Interviewer: The target is the Sir2 family NAD-dependent deacetylase from Ligilactobacillus equi.

Target sequence: MVMYVTLDKKHVSHFHMVQHDRSVMYSLGDATLVHCIRPDGHYYQVRLGLDKSKDEVHGFYIEAGTFVAFESLGDSNAGFAQISFNFMAIGDNSLMMPNKNQLLQALPAPKNVIERLAIEG

Starting minibinder: MQLPPPPFLLDLLKNKKSKKYKKPMKKVEKMLREFLTEMGVSKKIQDKTIKKAKKEMKKQGKKYKSPVEGIIKALPAINQYAMRAIPGN

Designer: All structures and binding effects here are computed, judged from a model's view of the interface rather than measured.

Interviewer: A colleague expects the binder mutation L9E to weaken binding. Do the predictions agree?

Designer: Yes, binding is predicted to be far weaker. Leu9, in the binder's first helix, rests against the target's Phe80. With glutamate there is no reliable binding pose, probably because a charge suits that aromatic surface poorly.

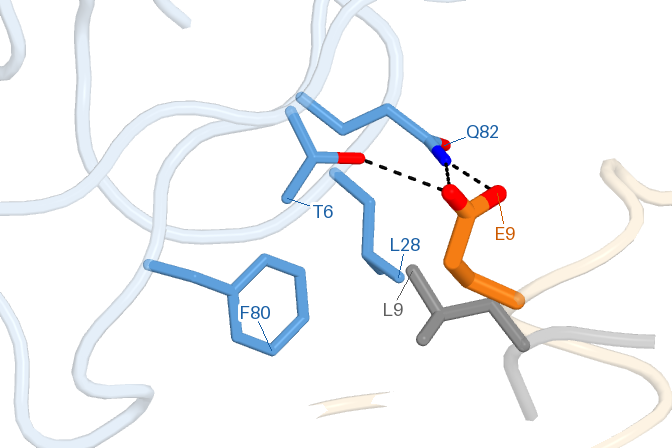
L9E near target Thr6, Leu28, Phe80 and Gln82, with the old side chain gray, the new one orange and the target's residues blue. The close-ups each come from a single predicted structure, whose polar contacts are dashed; the discussion ignores those that don't recur across predictions.

Interviewer: Would P4I tighten or loosen the predicted grip?

Designer: Tighten it greatly, so it becomes the running best. This position in the opening loop keeps its backbone hydrogen bond to target Gln82. Elsewhere, binder Asn79 gains a hydrogen bond to target Tyr4's backbone, and binder Met83 meets target Phe85. Removing the proline ring may let the binder settle more closely.

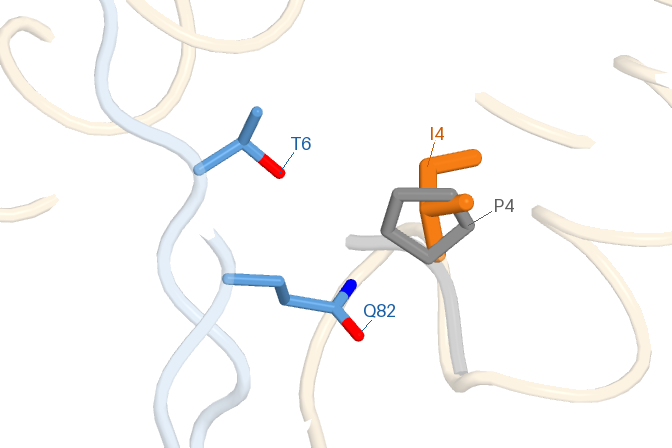
P4I with target Thr6 and Gln82.

Interviewer: Which way does predicted affinity move with P87M?

Designer: Sharply downward. Pro87, in the binder's tail, forms a backbone hydrogen bond with target Leu95. Methionine touches target Met97 instead, and binder Met83 loses target Phe85 and Leu95. Proline's stiffness probably holds the tail in place.

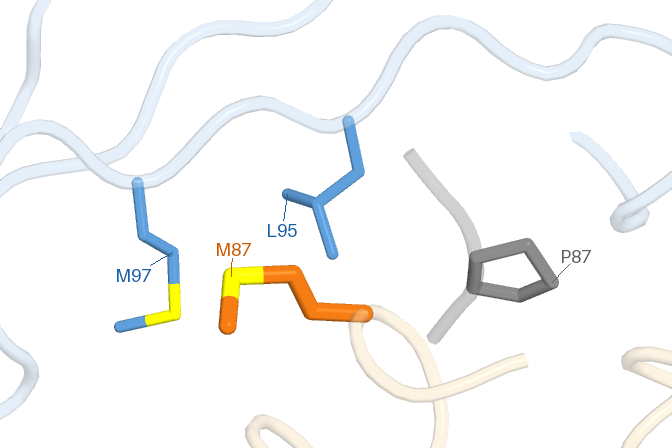
P87M with target Leu95 and Met97.

Interviewer: Is L10Y predicted to bind more poorly than the running best, as my colleague suspects?

Designer: Yes, much more poorly. Both side chains reach from the first helix to target Leu28, so the contacts don't explain it. Tyrosine may be too bulky or polar there.

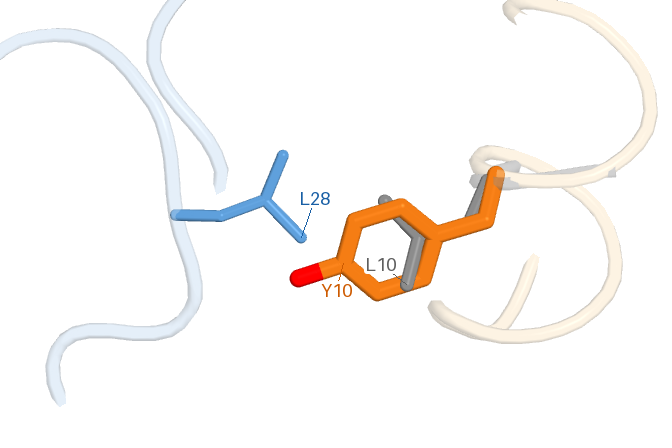
L10Y with target Leu28.

Interviewer: Does L75R firm up or relax the modelled hold?

Designer: It relaxes it drastically. Leu75, in the fourth helix, lies against target Thr6, and the arginine variant finds no convincing placement. A long, charged side chain probably fits badly where leucine packs.

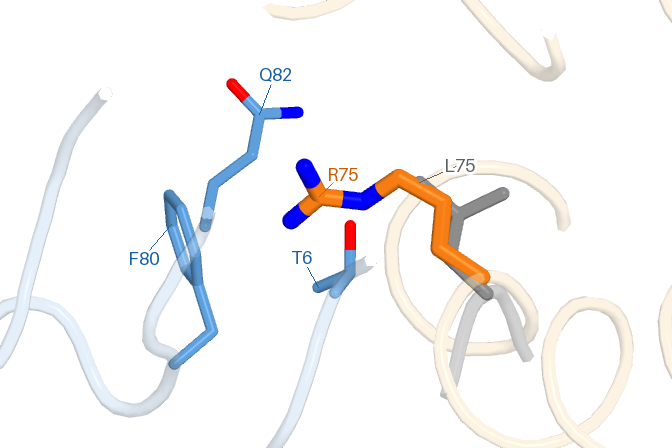
L75R with target Thr6, Phe80 and Gln82.

Interviewer: Where does P6R take the computed affinity?

Designer: A long way down. Pro6, in the first helix, sits against target Tyr4. Arginine keeps that contact, adds target Ser27 and Leu28, and hydrogen bonds to Ser27's backbone. Despite these and other gains, binder Met83 loses target Met3 and Phe85, which suggests that local contacts come at the expense of the overall fit.

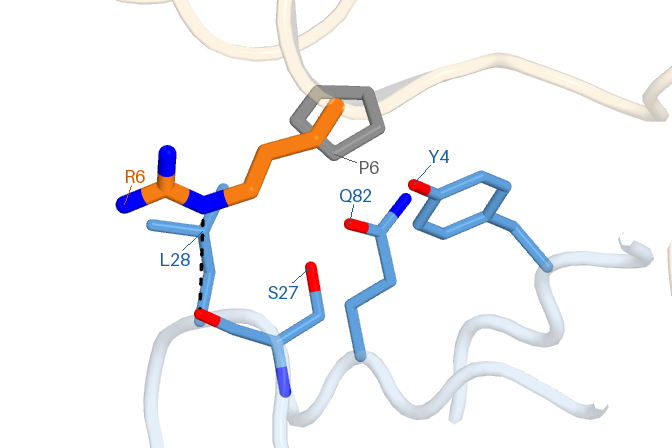
P6R with target Tyr4, Ser27, Leu28 and Gln82.

Interviewer: My colleague expects weaker binding from M39L. Is that the prediction?

Designer: No, it is predicted to bind more strongly, and it joins P4I in the running best. In the second helix, leucine touches the same target residues as methionine: Met1, Phe87 and Asn93. Binder Phe35 gains target Val2, while binder Pro76 loses target Leu7. The less flexible leucine may fill this largely hydrophobic patch more neatly.

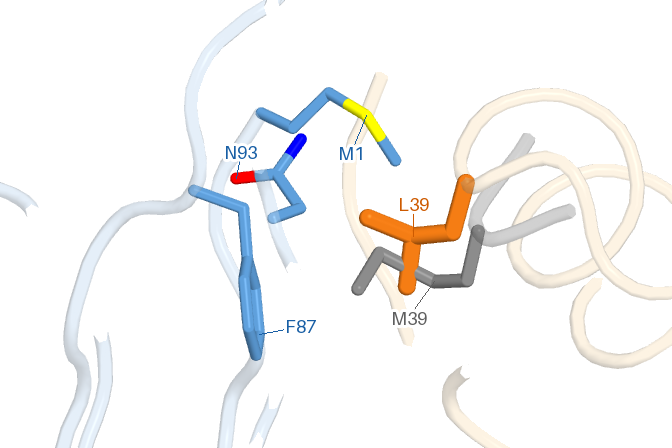
M39L with target Met1, Phe87 and Asn93.

Interviewer: Would P76Q tighten or loosen the predicted grip?

Designer: Loosen it severely. Pro76, in the fourth helix, nestles against target Thr6, Asp8 and His11. Glutamine leaves the model unsure where the binder sits. Although those neighbors are polar, a compact ring seems to suit them better.

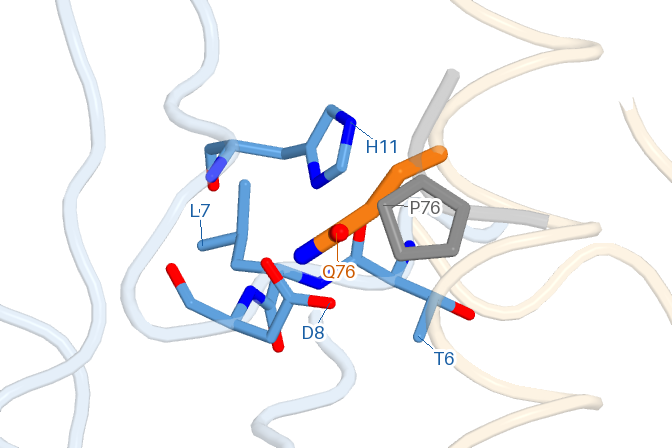
P76Q laid onto the earlier design's pose, with target Thr6, Leu7, Asp8 and His11.

Interviewer: In which direction does Y81L shift predicted affinity?

Designer: It stays about level, so Tyr81 remains. Neither side chain at this fourth-helix position makes lasting contact with the target, which probably explains the tolerance.

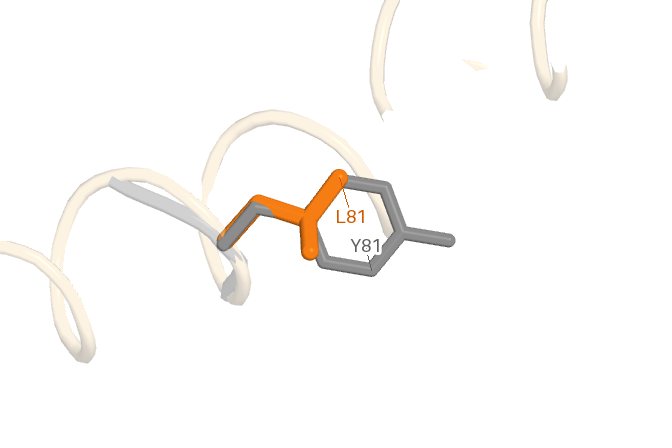
Y81L, with no target residue close enough to draw.

Interviewer: Does the model share my colleague's view that P6I weakens binding?

Designer: Yes, it predicts a large loss. Proline's contact with target Tyr4 gives way to an uncertain pose for the whole binder. Isoleucine is nonpolar too, so hydrophobicity alone is apparently not enough.

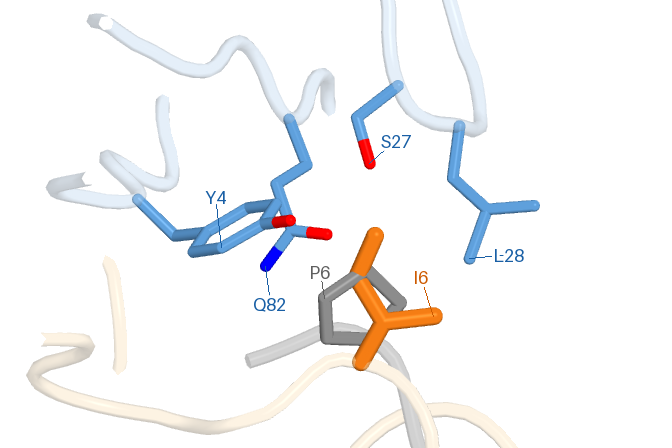
P6I with target Tyr4, Ser27, Leu28 and Gln82.

Interviewer: Is the computed hold tighter or looser with P7A?

Designer: Tighter, and the mutation is carried into the running best. Neither residue at this first-helix position steadily touches the target, but neighboring Pro6 now reaches target Leu28. Alanine may let the helix adjust. The predicted gain comes despite binder Lys63 approaching the like charge of target Lys10.

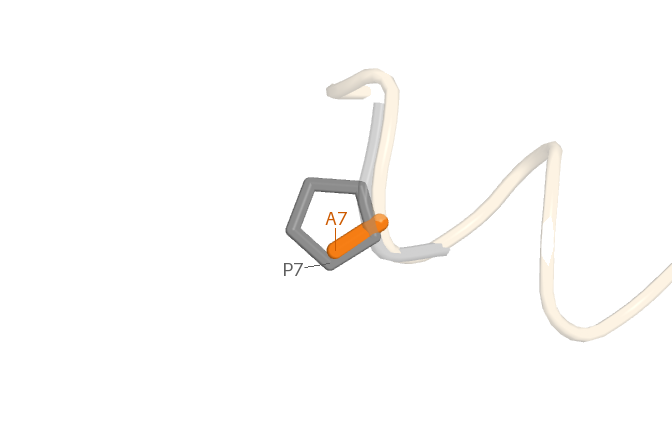
P7A, with no target residue near enough to show.

Interviewer: Which way does predicted affinity go with P6A?

Designer: Steeply down. Alanine keeps target Tyr4 but loses Leu28. Binder Leu39 gains target Ala89, but binder Leu3 loses its packing on target Met3 and its backbone hydrogen bonds to target Val2 and Tyr4. With arginine and isoleucine also faring badly, I infer that proline's shape and rigidity help position the binder's opening stretch.

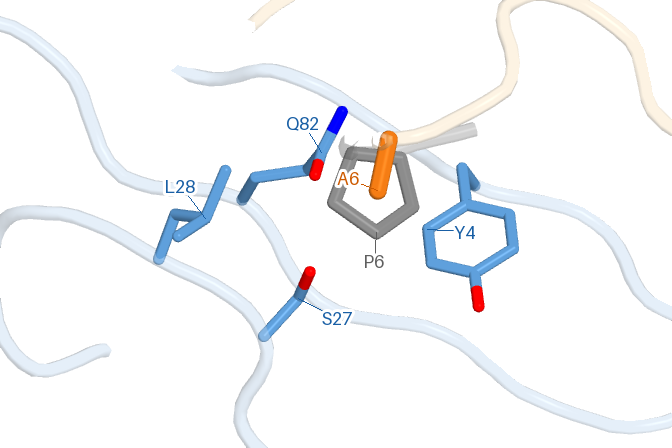
P6A with target Tyr4, Ser27, Leu28 and Gln82.

Interviewer: My colleague thinks R84N binds more poorly than the running best. Is that what is computed?

Designer: Yes, predicted binding is weaker. Arg84, in the fourth helix, lies against target Met97 and Ile119, whereas asparagine only grazes Met97. Arginine probably serves here through its long hydrocarbon stem.

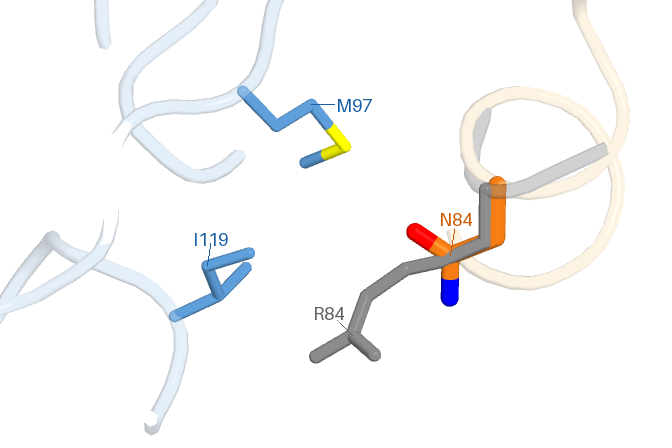
R84N with target Met97 and Ile119.

Interviewer: Would F35T strengthen or slacken the modelled grip?

Designer: Slacken it greatly. From the second helix, Phe35 covers target Met1, Val2, Met3 and Phe87. The small, polar threonine holds none of them steadily, and binder Leu3 again loses its backbone pairing and packing. The aromatic ring seems to support that whole corner.

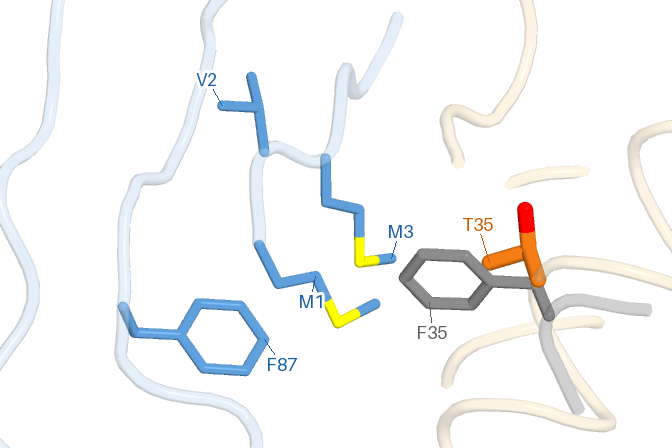
F35T with target Met1, Val2, Met3 and Phe87.

Interviewer: How does computed affinity move with G88F?

Designer: Far downward. Gly88, in the tail, just brushes target Ser94 and Leu95. Phenylalanine settles against target Leu95 and Met96, but binder Pro87 loses its backbone hydrogen bond to Leu95, and binder Phe35 loses target Val2. The added bulk may push the tail out of line.

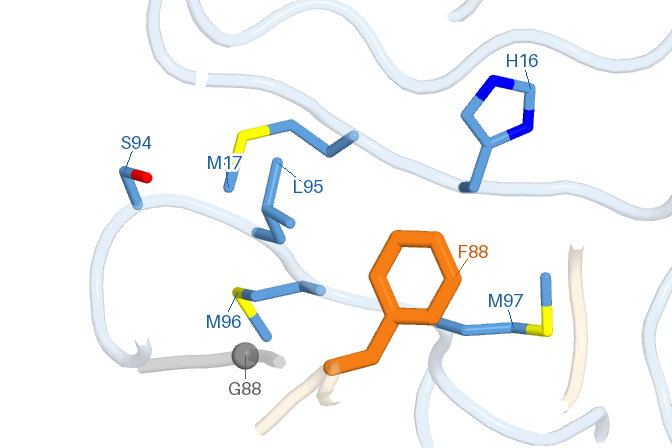
G88F with target His16, Met17, Ser94, Leu95, Met96 and Met97.

Interviewer: Is P76K predicted to weaken binding, as my colleague supposes?

Designer: Yes, by a wide margin. Proline here touches target Thr6, Leu7, Asp8 and His11, while lysine yields no dependable pose, even with an acidic residue nearby. As with glutamine, a long, flexible side chain seems a poor substitute for the ring.

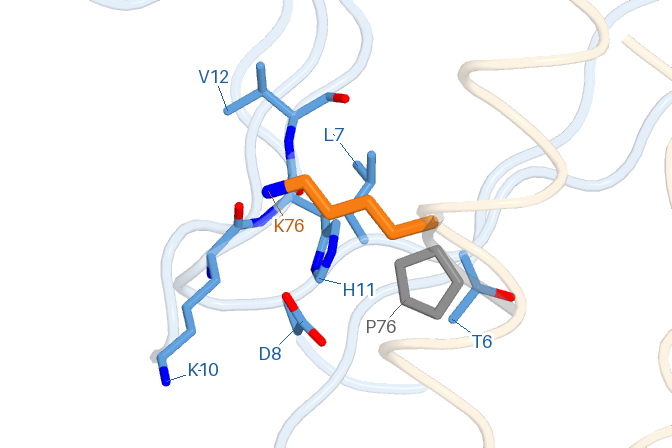
P76K laid onto the earlier design's pose, with target Thr6, Leu7, Asp8, Lys10, His11 and Val12.

Interviewer: Which design comes out best overall?

Designer: The one carrying P4I, M39L and P7A. It is predicted to bind far better than the start, with a confidently modelled interface.

Final sequence: MQLIPPAFLLDLLKNKKSKKYKKPMKKVEKMLREFLTELGVSKKIQDKTIKKAKKEMKKQGKKYKSPVEGIIKALPAINQYAMRAIPGN

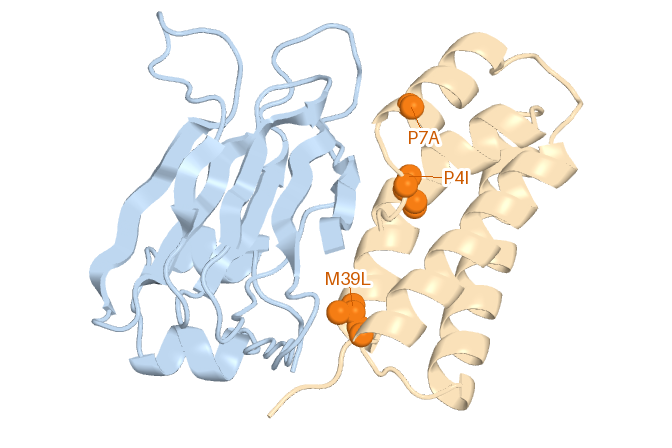
The final complex, with the target pale blue, the binder pale orange and the side chains that differ from the start as orange spheres.

Interviewer: What does this target want from a binder?

Designer: The predictions favor nonpolar packing around backbone hydrogen bonds. The binder's Met1 and Leu3 pair with the target's first strand, and its Asn79, Gln80 and Pro87 also bond to the target's backbone. Binder position 35 favors a large aromatic and position 39 a leucine, both against target Met1 and Phe87. Leucines at 9, 10 and 75 suit target Phe80, Leu28 and Thr6 respectively. Met83 reaches target Phe85 and Leu95, and position 84 favors a side chain long enough to meet target Met97 and Ile119.

The binder's prolines need judging individually: the predictions favor keeping those at 6, 76 and 87, but prefer isoleucine at 4 and alanine at 7. They disfavor charge at 9 or 75, extra bulk at 10 or 88, and new contacts that cost the binder its backbone pairing.